# Fitting a helical minibinder to a PhoU domain

The target, a PhoU domain-containing protein from Lactobacillales: MYNEDLIELFNLVKQNIEEAVQAYAEDSHSIAGKVIKREKDVNSLEESIRRTYISNLNKGIGKPSDGILFVDIVSNLERISDHSVKIAKHSLGIRYPFSKQVLNTKGEGFVKI

The starting minibinder, 63 residues long: MSSEKKKSKNVERANKIVEELLEAAKMLLEEDDGENKEDVEELYTRVKRIVDKYFKEAEEEED

Predicted complex (target, then binder):
């Protein structure tokens, strides 16, 4: 069953992927910021879809087996959006401080030469 | 003559967006040159899984 909320969730996640590509390709802080902000909308919509689904099951509407498919799709969409946010954060121009310092978490995080 | 598929406009919209999701994930996979490999591969794998599930169920409806 494809309702407007699921279609909207697909659309939000698609936009996050597209803008993560663009933020990475262009090293754009502005586009990366949009991805990070939209992630909150993705999470809010995902929770609303799950709550509506559970409410409907409590009312005897729908089958549990059909809901397992929907929950799996919604959970994967949220995970996809999480990955796109991580990619966008990497392109915020923090790749050098983060990447270089992760090599040595203490001591000499950056070598002064 | 009118088919029951007229109310399937939401299905058509969903199909289009799901296809565009796959294309966006392919672009990300091609654009990444190793710095985001783990996240990109996980993202693409999950997108592919959703797309395959989505269209496999649609084919079974036609059979």
């Amino acid at each position: 069953m494809y309702n407007e909320d699921l279609i909207e969730l697909f659309n939000l996640v698609k936009q996050n992927i597209e803008e993560a590509v663009q933020a990475y390709a262009e090293d754009s802080h502005s586009i990366a910021g949009k991805v990070i902000k939209r992630e909150k909308d993705v999470n809010s919509l995902e929770e609303s879809i799950r709550r509506t689904y559970i409410s409907n099951l409590n009312k005897g509407i729908g089958k549990p087996s059909d809901g397992i498919l929907f929950v799996d799709i919604v959970s994967n969409l949220e995970r996809i959006s999480d990955h796109s946010v991580k990619i966008a954060k990497h392109s915020l121009g923090i790749r050098y401080p983060f990447s270089k310092q992760v090599l040595n978490t203490k001591g000499e995080g950056f070598v002064k030469i | 003559m009118s088919s029951e598929k007229k109310k399937s406009k939401n299905v058509e919209r969903a199909n289009k967006i799901v296809e565009e999701l796959l294309e966006a994930a392919k672009m990300l996979l091609e654009e990444d040159d190793g710095e985001n490999k783990e996240d990109v591969e996980e993202l693409y794998t999950r997108v592919k899984r959703i797309v395959d599930k989505y269209f496999k169920e649609a084919e079974e409806e036609e059979d």

The site lay mostly along the target's helices. Phe10, Ile17, Leu77, Ile80 and Ile87 formed a hydrophobic strip, bordered by polar residues such as Lys14, Asp72, Asn76 and His83. The binder covered it with two helices joined by a loop.

All structures and binding outcomes here were computational predictions, and none was measured. Each variant was built on the best design so far, the template, and compared with it. Swaps always refer to the binder, and the residues they touched belong to the target.

## The polar border and the middle of helix 2

Variant 1 combined Glu20Gln, Asp39Gln and Tyr54Leu. Glu20 had formed a salt bridge with target Lys14, Asp39 had hydrogen-bonded to His83 and lain against Lys86 and Ile87, and Tyr54 had touched Tyr2. The result was a large predicted loss, with no reliable binding arrangement. Neutralizing two acids beside target lysines may have been costly.

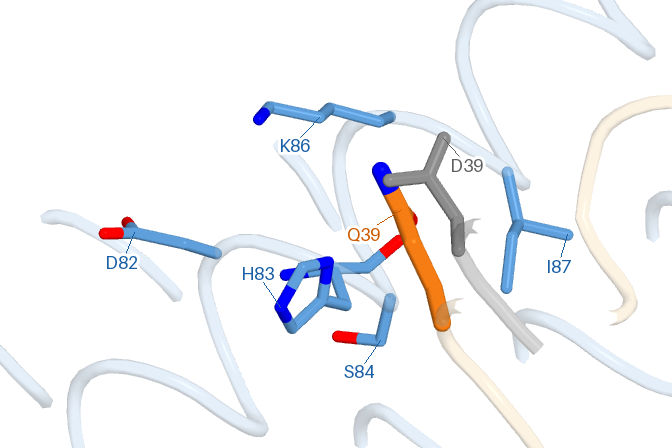
Asp39Gln overlaid on the template's pose near target His83, Lys86 and Ile87, with the old side chain gray, the new one orange and target residues blue. In every panel, a dashed line is a polar contact in that particular model; some don't hold up in repeat predictions, and the text doesn't count them.

Variant 2 carried Asp39Gln, Leu43Ala and Lys53Met. Asp39 had bonded to target His83, Leu43 had sat among Ile17, Ile80, His83 and Ser84, and Lys53 had paired with Asp72. It came out far behind in the prediction and could not be placed with confidence. Alanine may have left a cavity at the center of the interface.

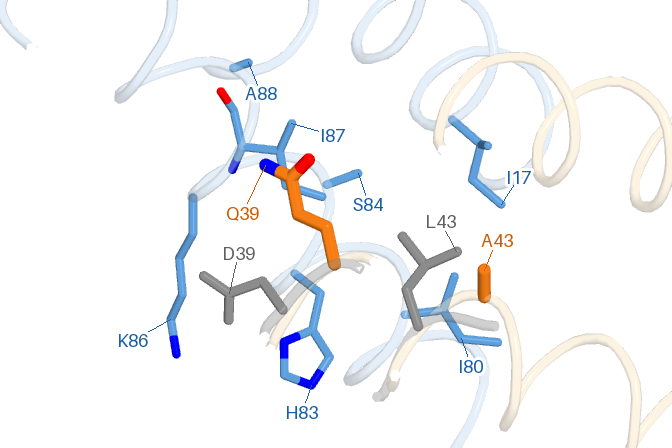
Leu43Ala and Asp39Gln overlaid on the template's pose beside target Ile17, Ile80, His83 and Ile87.

Variant 3 introduced Glu35Tyr, at a loop position touching target His90, and Leu43Phe, over Ile17 and Ile80. It was predicted to bind much worse, and its placement was uncertain. A rigid ring may have been too bulky for the space leucine had filled.

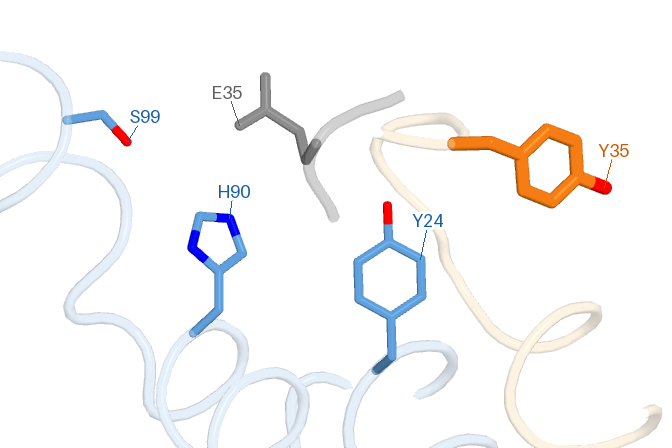
Glu35Tyr overlaid on the template's pose near target Tyr24 and His90.

Variant 4 brought Ala14Met, Ala24Lys and Leu43Ile. Ala14 had only grazed target Ile7, Ala24 had rested on Ile17, and Leu43 had occupied the central spot beside Ile80. This was a predicted gain, and the variant became the template. Met14 reached target Leu6, Ile7 and Phe10, Lys24 lay against Glu18, and Ile43 kept Ile17, Ile80 and His83. Binder Asn36 also gained a hydrogen bond to His90, while binder Tyr54 left Tyr2. Methionine plausibly filled empty hydrophobic space, though no swap was tested alone.

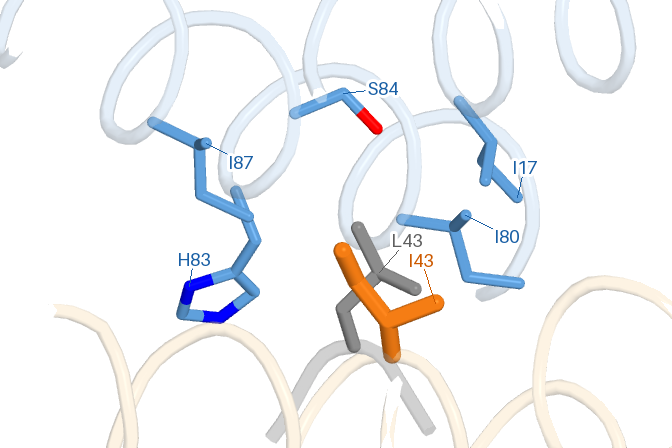
Leu43Ile among target Ile17, Ile80, His83, Ser84 and Ile87.

## The loop and the hydrophobic strip

Variant 5 made the swaps Glu35Phe, Asp39Glu and Glu42Asn. Glu35 now rested on target Tyr24, while Asp39 and Glu42 both met His83. The prediction showed a large loss and no dependable complex. Glutamate kept the charge at position 39, but its extra length may have spoiled the hydrogen bond.

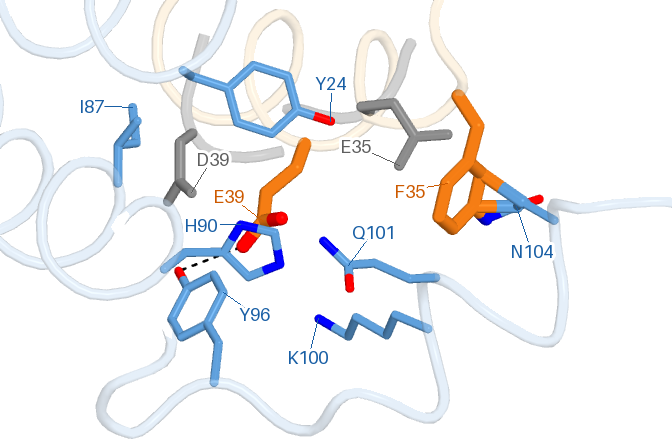
Glu35Phe and Asp39Glu with target Tyr24, Ile87 and His90.

Leu21Val, Arg46Phe and Phe55Met made up variant 6. Leu21 had covered target Phe10, Lys14 and Ile17, and Phe55 had also touched Phe10. Arg46 had hydrogen-bonded to Asn76 and lain along Arg79 and Ile80. The variant fell far behind in the prediction, without a credible fit. Valine may have been too short, and phenylalanine could not replace arginine's hydrogen bond.

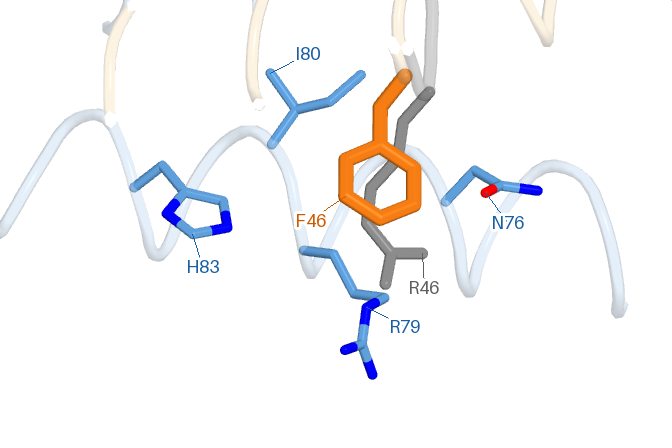
Arg46Phe facing target Asn76, Arg79 and Ile80.

Variant 7 combined Asn10Thr, Leu21Tyr and Glu35Thr. Binder Asn10 had brushed target Asn3 and Ile7, Leu21 had lain between Phe10 and Ile17, and Glu35 had touched Tyr24. Predicted binding was much worse, and the complex was poorly defined. Tyrosine may have crowded the strip.

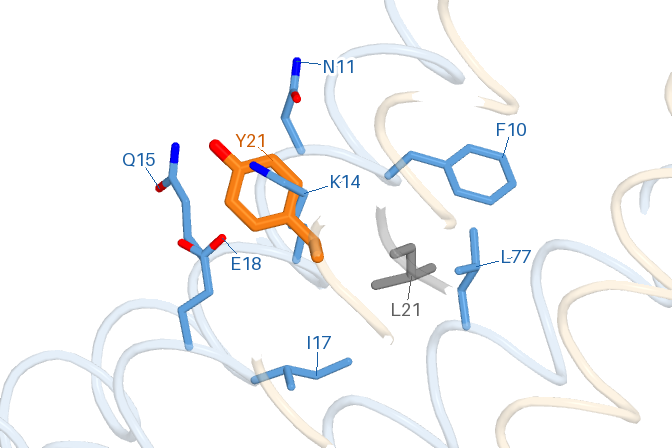
Leu21Tyr overlaid on the template's pose by target Phe10, Lys14 and Ile17.

In variant 8 the swaps were Lys24His, Asp39Tyr and Ile50Gln. Lys24 had met target Glu18, Asp39 had bonded to His83, and Ile50 had nestled against Phe10, Asn76 and Leu77. A large predicted loss followed, with no trustworthy placement. Glutamine would have put a polar amide on hydrophobic surface, and both other swaps weakened charge complementarity.

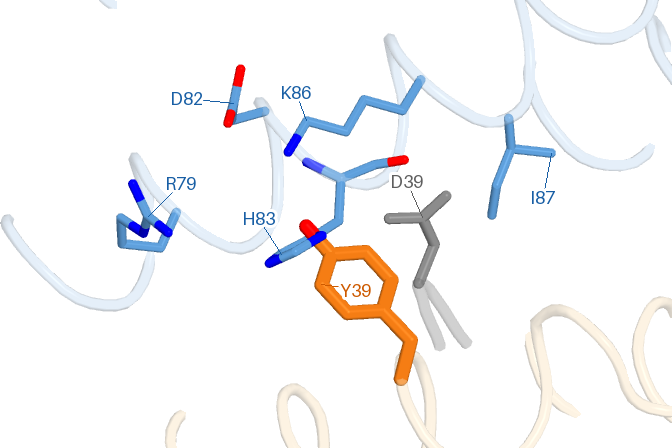
Asp39Tyr overlaid on the template's pose near target His83, Lys86 and Ile87.

Variant 9 carried Glu42Thr, Val47Phe and Phe55Met, at positions touching target His83, Ile80 and Phe10, respectively. It came out far behind in the prediction, its position on the target unresolved. A ring in place of the compact valine may have pushed helix 2 away.

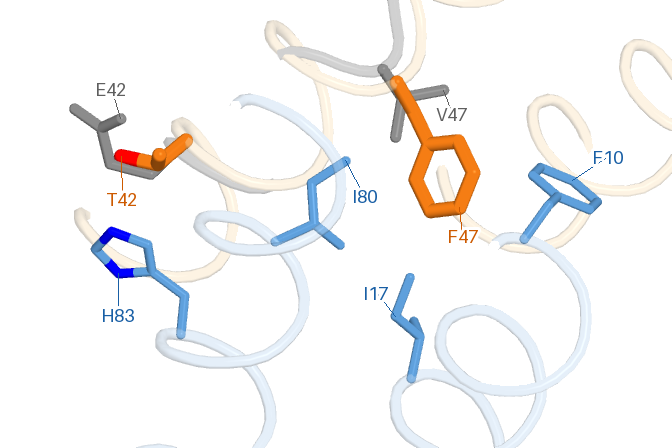
Val47Phe and Glu42Thr with target Phe10, Ile17, Ile80 and His83.

Variant 10 introduced Glu20Tyr, Glu35Lys and Arg46Trp. The original residues had paired with target Lys14, touched Tyr24 and bonded to Asn76. It was predicted to bind far worse, and no convincing arrangement emerged. The rings probably substituted poorly for flexible, charged side chains at the border.

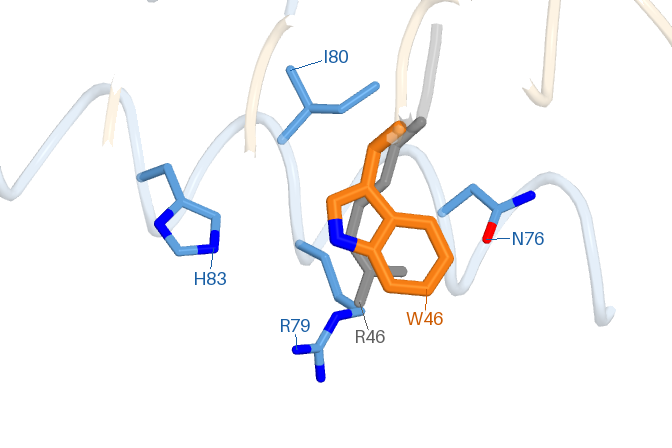
Arg46Trp beside target Asn76, Arg79 and Ile80.

## The two ends of the site

Variant 11 paired Leu28Ala with Tyr54Leu. Leu28 had touched target Val21 and Ile87. In this template, Tyr54 lay against Leu69, Asp72 and Ile73 and hydrogen-bonded to Asp72. The variant came out ahead in the prediction and became the template. Ala28 only skimmed Ile17 and Val21, while Leu54 met Tyr2 and Ile73. Binder Met14 also reached target Tyr2, and binder Ile17 reached Asn11. The smaller side chains may have let the helices settle differently. Tyr54Leu had also appeared in variant 1, so the loss there may have come from the accompanying swaps.

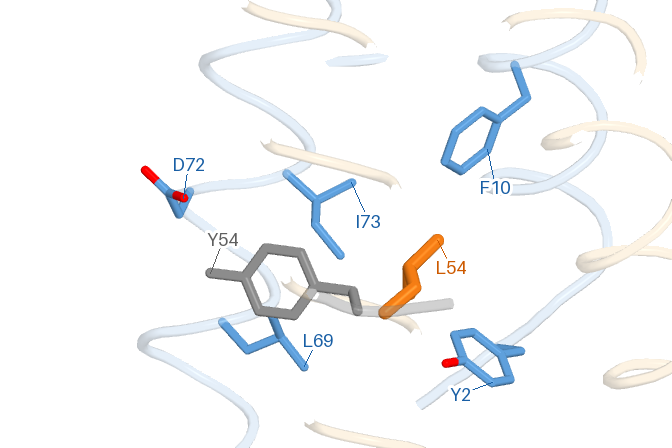
Tyr54Leu among target Tyr2, Phe10, Leu69, Asp72 and Ile73.

Variant 12 made the swaps Glu31Asp, Arg46Gln and Leu54Gly. Glu31 had grazed target Val21, Arg46 had bonded to Asn76, and Leu54 had touched Tyr2 and Ile73. The predicted loss was large, and the binder had no reliable placement. Glycine removed the packing side chain and may have loosened the helix.

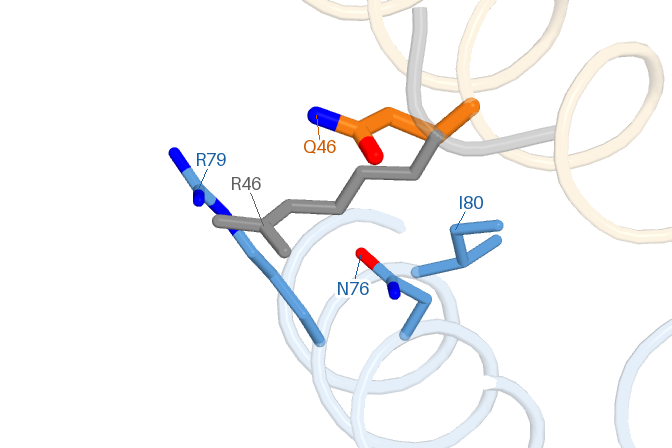
Arg46Gln next to target Asn76, Arg79 and Ile80.

Leu21Tyr, Asp33Phe and Glu42Tyr formed variant 13. Leu21 had covered target Phe10, Val13 and Lys14, loop residue Asp33 had hydrogen-bonded to Tyr24, and Glu42 had touched His83. It trailed far behind in the prediction, with an uncertain fit. Crowding by the rings or loss of the loop's bond could have been responsible.

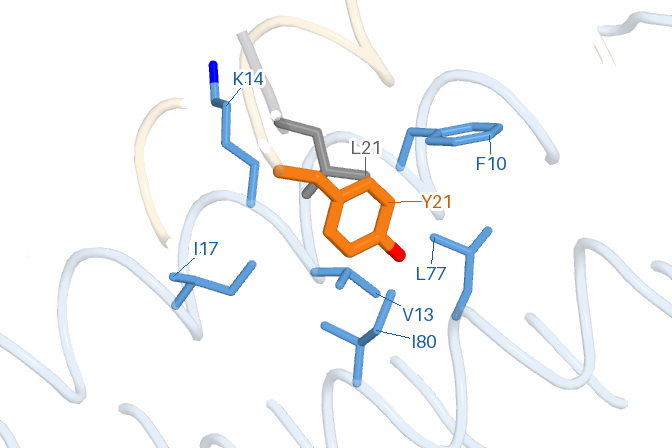
Leu21Tyr overlaid on the template's pose near target Phe10, Val13, Lys14 and Ile17.

## Around target Phe10 and its flanks

Variant 14 combined Met14Ile, Val18Tyr and Arg46Ser. Met14 had spanned target Tyr2, Leu6, Ile7 and Phe10, Val18 had touched Phe10, and Arg46 had bonded to Asn76 beside Arg79 and Ile80. It was predicted to bind much worse. Ile14 retained only Phe10, Ser46 lost the hydrogen bond and the Arg79 contact, and binder Arg13 lost its salt bridge to Glu4. Tyr18 bonded to the backbone of Phe10 and reached Ile17, but this apparently could not compensate for the shorter reach at positions 14 and 46.

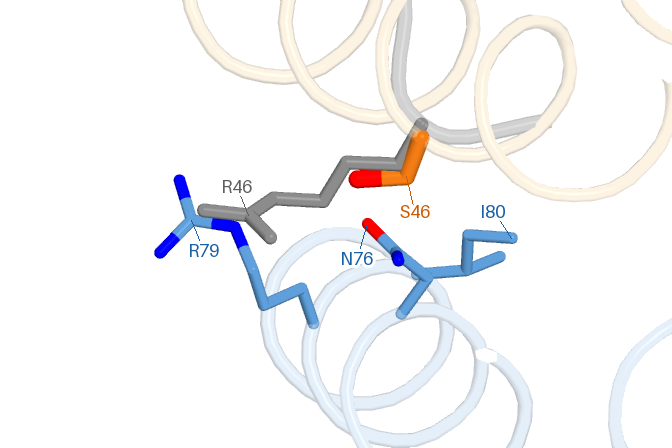
Arg46Ser opposite target Asn76, Arg79 and Ile80.

Variant 15 carried Glu20Gln and Asp33Tyr, replacing the salt-bridge partner of target Lys14 and a hydrogen-bond partner of Tyr24. This gave a large predicted loss and no well-defined complex. Glutamine is nearly the size of glutamate, so any harm at position 20 probably came from losing the charge.

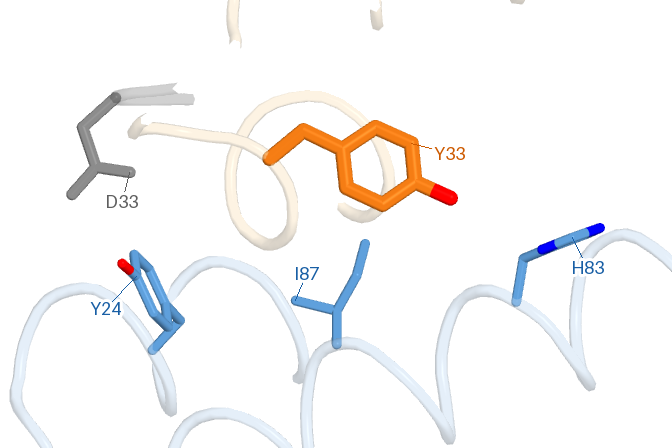
Asp33Tyr overlaid on the template's pose by target Tyr24, His83 and Ile87.

Variant 16 introduced Glu35Leu, Ile50Phe and Glu57Leu. Glu35 had touched target Tyr24, Ile50 had sat among Phe10, Ile73, Asn76 and Leu77, and Glu57 had rested on Leu69 near the like-charged Asp66. The prediction put it far behind, without a dependable placement. Although all the new residues were hydrophobic, phenylalanine may have overfilled the space at position 50.

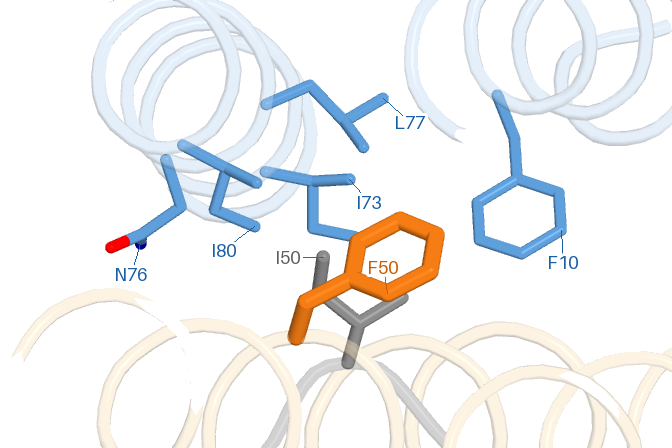
Ile50Phe surrounded by target Phe10, Ile73, Asn76 and Leu77.

In variant 17 the swaps were Asn10Lys, Glu20Met and Glu57Gln. Asn10 had lightly touched target Tyr2, Glu4 and Ile7, Glu20 had paired with Lys14, and Glu57 had lain near Asp66 and Leu69. Predicted binding was far worse, and the arrangement was uncertain. Any relief of repulsion near Asp66 may have been outweighed by losing the salt bridge.

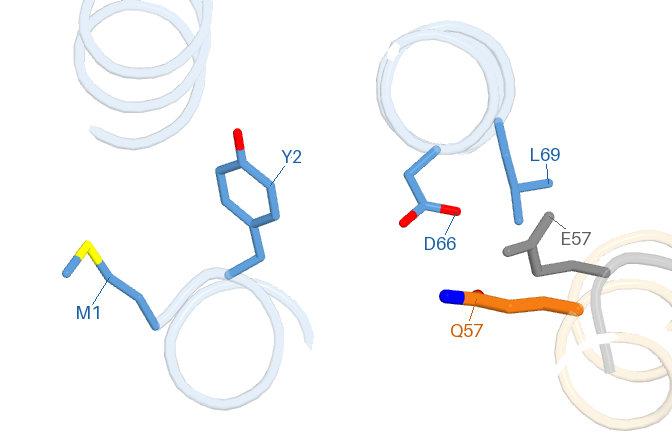
Glu57Gln near target Tyr2, Asp66 and Leu69.

Variant 18 brought Leu21Met, Val47Ala and Lys53Leu. Leu21 had covered target Phe10, Val13 and Lys14, Val47 had touched Ile80, and Lys53 had lain on Leu69 and paired with Asp72. It was predicted to bind better and became the template. Met21 added Ile17 to leucine's contacts, Ala47 only brushed Ile80, and Leu53 lay against Asp72 and Ile73. Binder Asn10 gained a hydrogen bond to the backbone of target Tyr2, although binder Lys24 lost a salt bridge to Glu18. Flexible methionine and a smaller residue at 47 may together have improved the fit enough to offset the lost charge pairs.

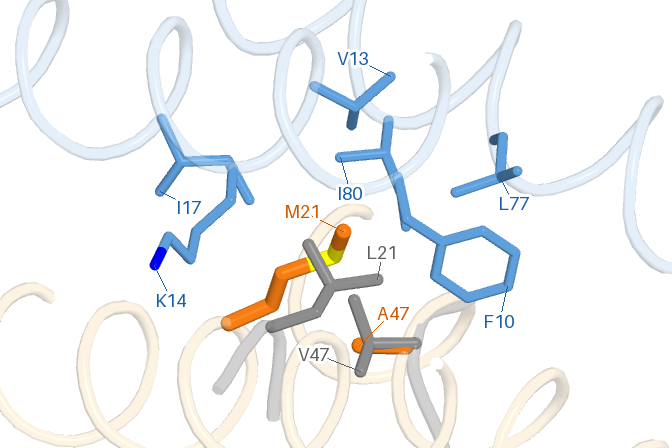
Leu21Met and Val47Ala with target Phe10, Val13, Lys14, Ile17 and Ile80.

Variant 19 paired Met21Asp with Arg46Gln. Met21 had stretched from target Phe10 to Ile17, and Arg46 had bonded to Asn76. The outcome was a large predicted loss, with no credible complex. Burying a charge against the hydrophobic strip was probably costly, and glutamine may have lacked arginine's reach.

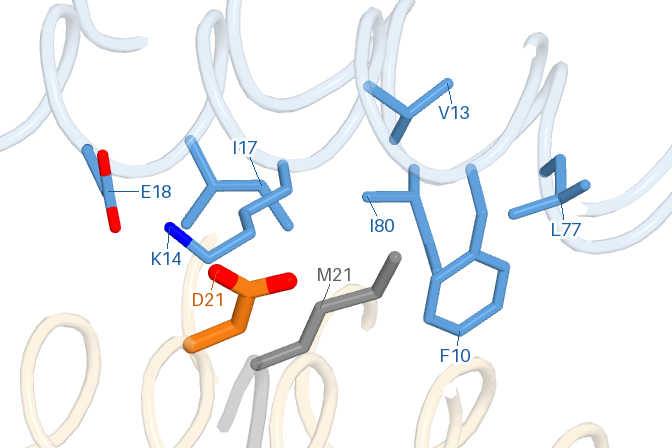
Met21Asp among target Phe10, Val13, Lys14 and Ile17.

## The whole interface

The best design overall was variant 18: MSSEKKKSKNVERMNKIVEEMLEKAKMALEEDDGENKEDVEEIYTRAKRIVDLLFKEAEEEED

It carried Ala14Met, Leu21Met, Ala24Lys, Leu28Ala, Leu43Ile, Val47Ala, Lys53Leu and Tyr54Leu. It was predicted to bind far better than the starting design, with a confidently modelled interface.

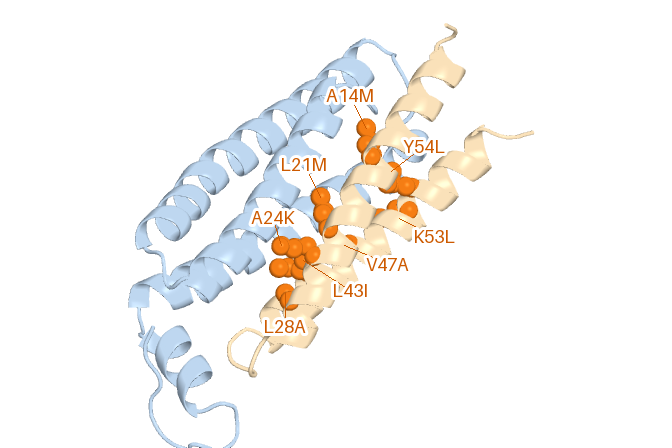
The final complex, with the target pale blue, the binder pale orange and side chains that differ from the start as orange spheres.

Because swaps always came in groups, the preferences at single positions remained inferences. The predictions favored aliphatic side chains along the target's hydrophobic strip: long, flexible methionines at binder positions 14 and 21 around Phe10, isoleucines at 43 and 50 over Ile80 and Leu77, and leucines at 53 and 54 against Ile73. Alanine sufficed at 28 and 47.

At the border, they favored keeping binder Glu20 opposite target Lys14, Asp39 and Glu42 at His83, and Arg46 at Asn76, despite the nearby positive charge of Arg79. They also favored leaving the loop acids Asp33 and Glu35 in place near target Tyr24. Every variant that replaced one of these residues came out far behind in the prediction. The changes to avoid were new aromatic rings at 21, 43, 47 or 50, polar or charged groups on the strip, and shortened side chains where reach appeared to matter, at 14, 21 and 46.